Designing a minibinder against an Escherichia coli FaeA/PapI family transcriptional regulator

Target, the FaeA/PapI family regulator: MNKNIAENIISFMEGQKKSAGRTFFSSREIAGAISLTVHQVRTGLEMLQAAGVVEKVKVRGENAWRWYLF

Starting binder: MLSLFEIIKRIFEIAIKIFRRKAKNDKEEKKQLRRFVSAFLHFAYLVENGKIEYLEEEERKFLELLFKFVKSLSDDEDFRRLVEEVIKEALSQ

The predicted pose of the binder on its target:
């Protein structure tokens, strides 16, 4: 179950990096793009973070975490 | 031709991969790796999104840590080879 969510997250992020040069995403952006809830996406991102595949940052002046795919 | 920022991103990704293996069982090295990753992400996010506020400060923080990590990996054959590949690709327009 969660393996398919993680694969969908990676596929979206890699696709955006290749096609548009984007490397930072909010969980809300990802959820909207792959038609999952924000909670499902956040859980998948946390699993990928634990595996060293993604990482998050919260920059000064920003109101939410942004996720980066290695 | 790769932009300077893209070259830095590729070198960062190579350094992260190699350093993660070396820091697997060392608490202090894991702490230093987290600092390096954080500095890169703060800098890279501002560059990618065209944010000028804090950009110079975050660039300085990242470059200081990048130089430190590159020096610590300077004798690592895998790191040197991979970095050379990135540089050759950038020059081969």
């Amino acid at each position: 179950m969660n393996k398919n969510i993680a694969e969908n997250i990676i596929s979206f992020m890699e696709g955006q990096k290749k096609s548009a040069g984007r490397t930072f995403f909010s969980s809300r952006e990802i959820a909207g793009a792959i038609s999952l809830t924000v909670h499902q996406v956040r859980t998948g991102l946390e699993m990928l973070q634990a595996a060293g595949v993604v990482e998050k940052v919260k920059v000064r002046g920003e109101n939410a975490w942004r996720w980066y795919l290695f | 031709m790769l932009s300077l920022f893209e070259i830095i991103k590729r070198i960062f990704e190579i350094a992260i991969k190699i350093f993660r293996r070396k820091a697997k069982n060392d608490k202090e090295e894991k702490k230093q790796l987290r600092r390096f990753v954080s500095a890169f992400l703060h800098f890279a996010y501002l560059v990618e999104n065209g944010k000028i506020e804090y950009l110079e400060e975050e660039e300085r923080k990242f470059l200081e840590l990048l130089f430190k990590f590159v020096k610590s990996l300077s004798d690592d054959e895998d790191f040197r080879r991979l970095v050379e590949e990135v540089i050759k690709e950038a020059l081969s327009q």

Every structure and binding verdict here came from prediction, not measurement.

1. The first candidate was H42W+Y45Q, on the binder's second helix. H42 had rested against target V57 and V59, while Y45 had lain against target F24, V59, E62 and R66 and hydrogen-bonded to E62. The calculation disfavored the pair, and the starting sequence remained the working design. The model could not place this binder reliably. Losing the broad tyrosine ring or adding a bulky tryptophan may have spoiled the fit.

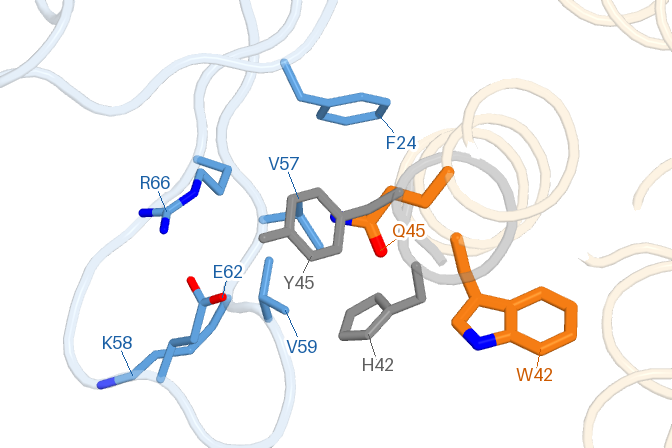
Y45Q and H42W near target F24, V57, V59, E62 and R66, with old side chains in gray, new ones in orange and target residues in blue. Only one of the repeated predictions is pictured each time, with dashes for its possible hydrogen bonds; the text follows the consensus of the predictions, so the two can differ.

2. In E13N+R34K+H42N, the first-helix residue E13 had formed a salt bridge with target K17 and a hydrogen bond to target Y68. R34 had no steady contact, and H42 had leaned on target V57 and V59. This was a far better predicted binder and became the working design. N13 kept the hydrogen bond and settled against target Y68 and F70, N42 bonded to the backbone of target R60, and K34 stayed free. Binder K9 gained a hydrogen bond to target T23, and binder R20 traded target G52 for a salt bridge with E55. The compact, polar asparagines may have fitted better, though no single substitution could be credited.

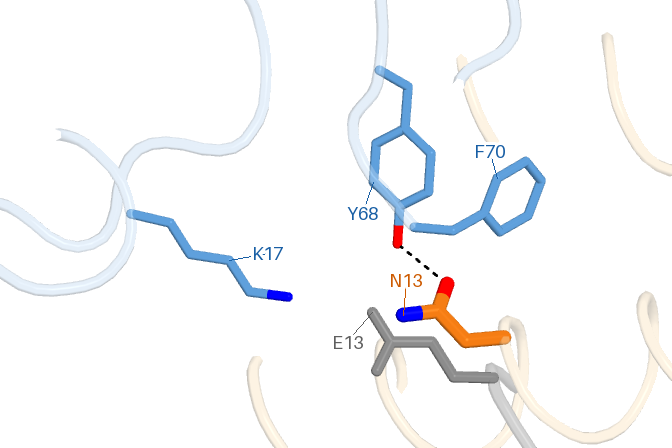
E13N beside target K17, Y68 and F70.

3. A44E+D78E changed an alanine lying against target F24 and an aspartate with no steady target contact. By the model, the candidate was much less likely to bind and was dropped. E44 still touched F24 and hydrogen-bonded to target T23, but the binder shifted and its F12 left target F70. A long, charged side chain probably did not fit where a methyl group had been.

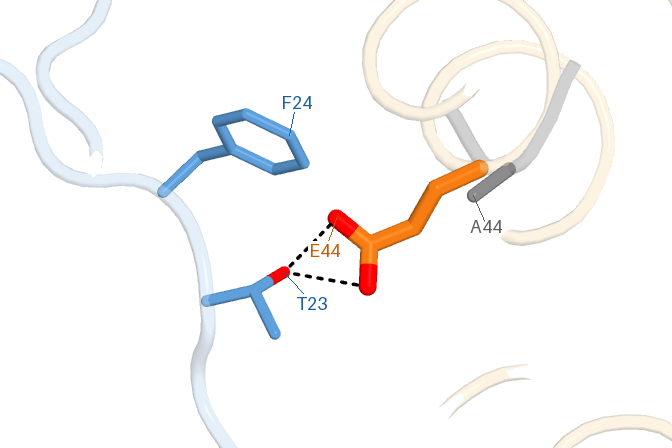
A44E near target T23 and F24, with the old binder laid onto the new pose.

4. Next came Y45F+E48Q. Y45 had hydrogen-bonded to target E62, and E48 had lain along the target's R22–F24 loop, bonding to the T23 side chain and the backbone of T23 and F24. The calculation strongly disfavored the change. F45 preserved the ring's packing but lost the hydrogen bond, and Q48 kept only a bond to T23. Both substitutions preserved shape, which suggested that the hydroxyl, the carboxylate or both mattered. A carboxylate is well suited to accepting hydrogen bonds from backbone NH groups.

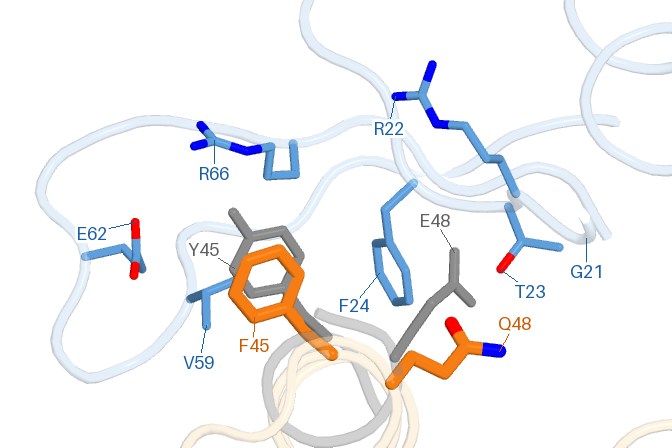
Y45F and E48Q with target R22, T23, F24, V59, E62 and R66.

5. R20N+A44E replaced an arginine that had paired with target E55 and touched F70, along with the alanine beside target F24. The result was a much poorer predicted binder. N20 still met F70 but lost the salt bridge, while E44 again bonded to target T23 in a shifted pose. The recurring shift pointed toward A44E, although shortening the arginine may have added to the cost.

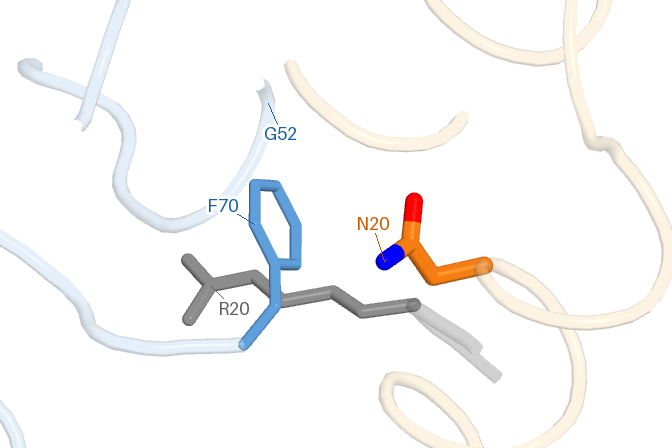
R20N near target G52 and F70, with the old binder laid onto the new pose.

6. In S38L+D75S, S38 had only grazed target V57, and the loop residue D75 had no lasting partner on the target. The model rated this candidate less likely to bind. L38 merely brushed target K56 and V57. Elsewhere, binder K9 lost its bond to target T23, and F40 replaced F12 and N13 in packing against target Y68. Contacts at the substituted positions did not explain the decline.

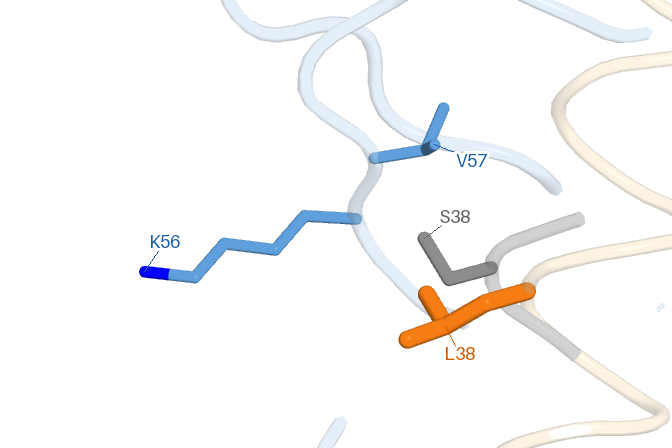
S38L beside target K56 and V57.

7. K9E+I16V altered the first helix, where K9 had hydrogen-bonded to target T23 and I16 had rested on target F70. Favored by the calculation, it became the working design. E9 formed a salt bridge with target K17 and both touched and hydrogen-bonded to target Y68. The smaller V16 hardly reached F70, but binder V37 now met target E55 and F70, and R20 regained the backbone of target G52. Giving K17 an acidic partner again plausibly helped, though the two substitutions were not tested separately.

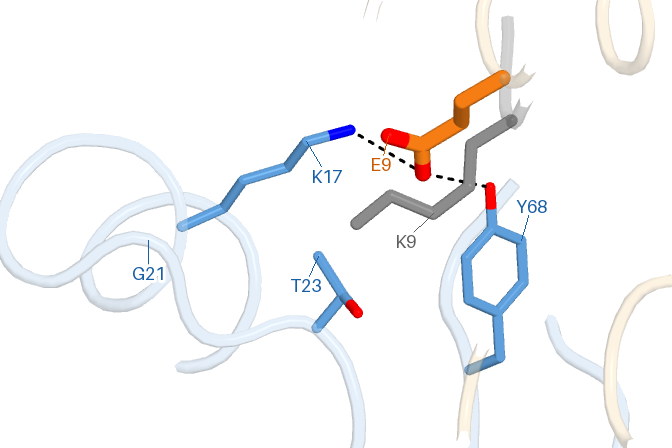
K9E among target K17, G21, T23 and Y68.

8. V16A+R20N shortened the valine at the edge of target F70 and the arginine bonded to the backbone of target G52. This made a far poorer predicted binder. Neither new residue held a steady contact, and binder E9 stopped packing against target Y68. Asparagine was probably too short to reach the polar partners available to arginine.

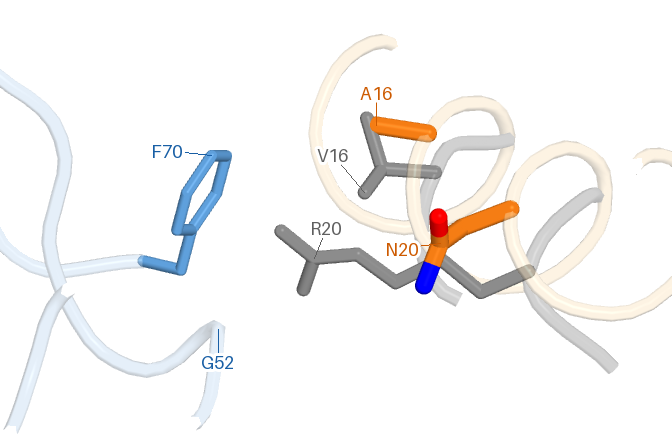
R20N and V16A with target G52 and F70.

9. Y45S+E48L+Y54K replaced the tyrosine spanning target F24, V59, E62 and R66, the glutamate holding the target's T23 loop, and a loop tyrosine lying against target R60. The candidate was strongly disfavored by the calculation, and no dependable binding arrangement emerged. Serine cannot cover the same surface as a ring, and a leucine side chain cannot hydrogen-bond, so several anchors probably went at once.

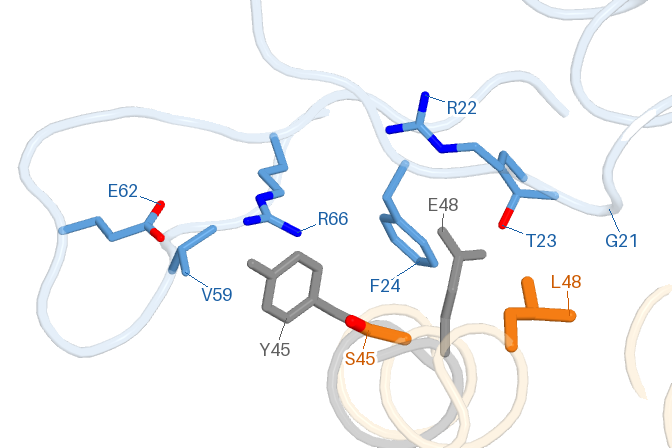
E48L and Y45S with target R22, T23, F24, V59, E62 and R66.

10. Before V16A+A44E+S72H, V16 had skimmed target F70, A44 had sat against target F24, and S72 had no steady contact. Binding became much less likely, by the model, which could not settle on a pose. Every candidate carrying A44E had fared badly, consistent with crowding or an unwelcome charge beside F24, though that substitution never appeared alone.

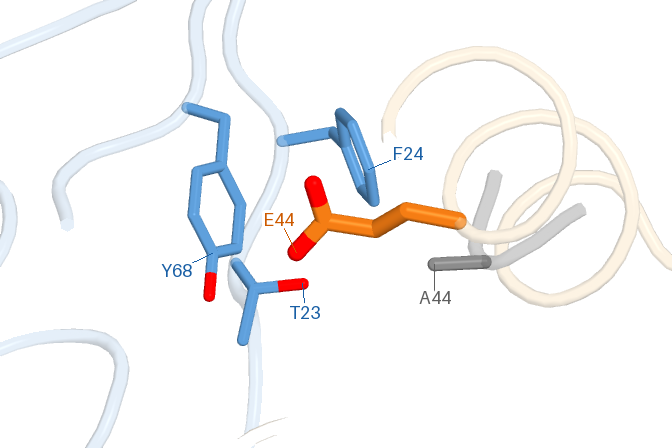
A44E near target T23, F24 and Y68, with the variant laid onto the earlier design's pose.

11. L41E+N42L changed a leucine nestled among target F24, E55, V57 and Y68, and an asparagine that by now only brushed target V57, K58 and V59. The calculation strongly disfavored it and left its placement uncertain. Putting a negative charge into a largely hydrophobic patch, next to the target's own acidic E55, was the likeliest problem.

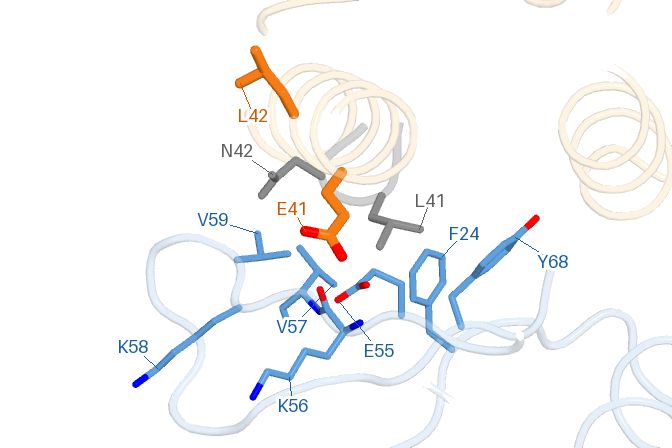
L41E and N42L near target F24, E55, V57, V59 and Y68, with the variant laid onto the earlier design's pose.

12. R21K+S38L involved two residues with no steady target contact in the working design. The candidate was about as likely to bind, by the model, and was not carried forward. K21 remained free and L38 just grazed target K56, so both positions seemed peripheral. The earlier decline with S38L may therefore have reflected D75S or the different background.

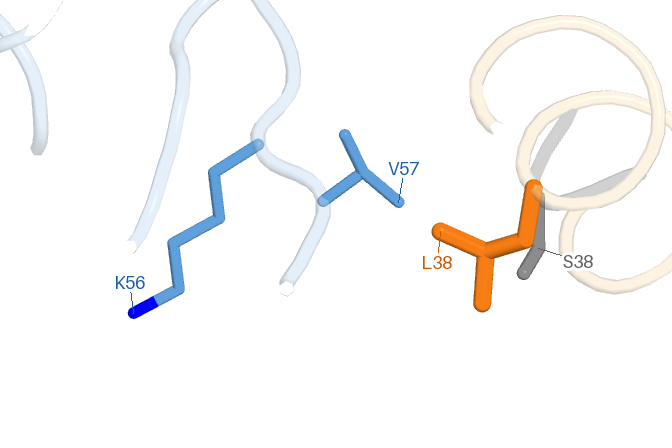
S38L next to target K56 and V57.

13. In E9I+F40Y+E48I, E9 had engaged target K17 and Y68, F40 had leaned on that same tyrosine, and E48 had bonded to target T23 and F24. A much poorer predicted binder resulted, with no trustworthy pose. Isoleucine could reproduce neither glutamate's polar interactions, which probably hurt. The effect of the added hydroxyl at position 40 could not be separated.

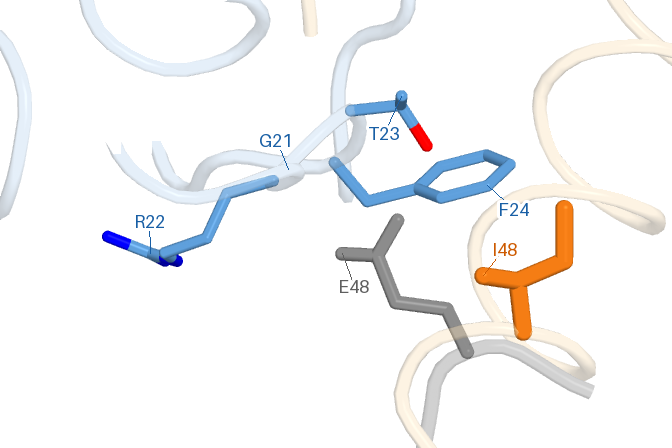
E48I beside target G21, R22, T23 and F24, with the variant laid onto the earlier design's pose.

14. E9D+N13Y+Y54E changed the binder's partner for target K17, an asparagine bonded to target Y68, and the tyrosine against target R60. The model judged it far less likely to bind and found no convincing complex. Aspartate may have been too short at position 9, tyrosine too bulky at 13, or the ring missed at 54.

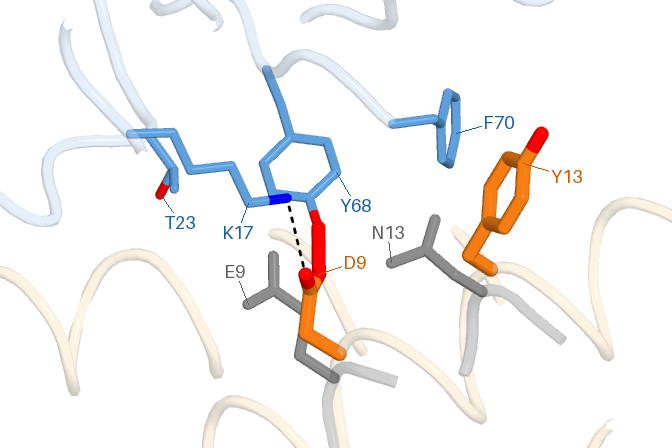
E9D and N13Y with target K17, T23, Y68 and F70.

15. Y45H+E57D+E58K altered the tyrosine bonded to target E62 and two third-helix glutamates. E57 had formed a salt bridge with target R60, which E58 had lightly touched. The calculation strongly disfavored the set, leaving the new contacts unresolved. Histidine probably could not match tyrosine's reach, and the new lysine may have repelled R60.

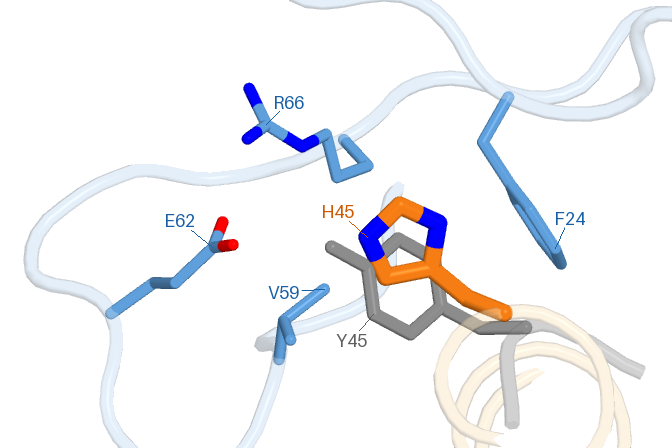
Y45H among target F24, V59, E62 and R66.

16. F12L+L41Y exchanged the phenylalanine on target F70 and the leucine among target F24, E55, V57 and Y68. It was a far poorer predicted binder, with no well-defined position on the target. Tyrosine may have overfilled the leucine's site, while leucine at position 12 gave up an aromatic contact.

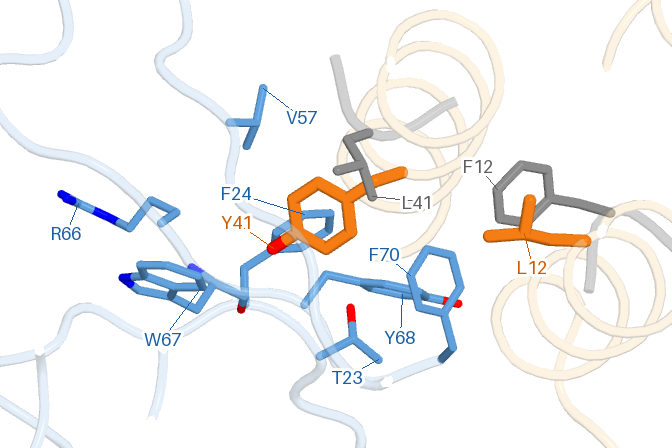
L41Y and F12L near target F24, V57, Y68 and F70, with the variant laid onto the earlier design's pose.

The best design overall was candidate 7, carrying K9E+E13N+I16V+R34K+H42N. It was a far better predicted binder than the start, with a confidently modelled interface.

Final sequence: MLSLFEIIERIFNIAVKIFRRKAKNDKEEKKQLKRFVSAFLNFAYLVENGKIEYLEEEERKFLELLFKFVKSLSDDEDFRRLVEEVIKEALSQ

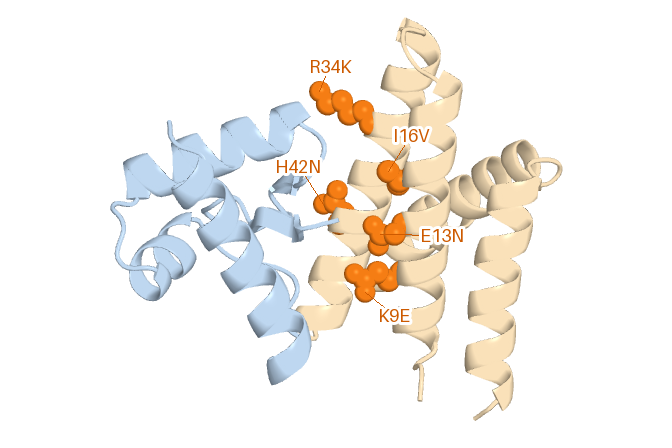
The whole final complex, with the target in pale blue, the binder in pale orange and side chains that differ from the start as orange spheres.

The predictions favored a hydrophobic center ringed by polar anchors, although substitutions always came in groups, so individual roles remained inferences. On the binder's second helix, that meant leucine at 41 among target F24, V57 and Y68, a small alanine at 44, tyrosine at 45 to cover target F24 and V59 and bond to E62, and glutamate at 48 for the backbone of target T23 and F24. On the first helix, it meant glutamate at 9 for target K17 and Y68, phenylalanine at 12 for target F70, asparagine at 13 for target Y68, and a long arginine at 20 to reach target G52. Binder V37 and F40 added packing, while Y54 and E57 met target R60.

The calculation disfavored candidates that put charge or bulk at binder positions 41 or 44, shortened R20, or replaced Y45 or E48, even with close chemical relatives.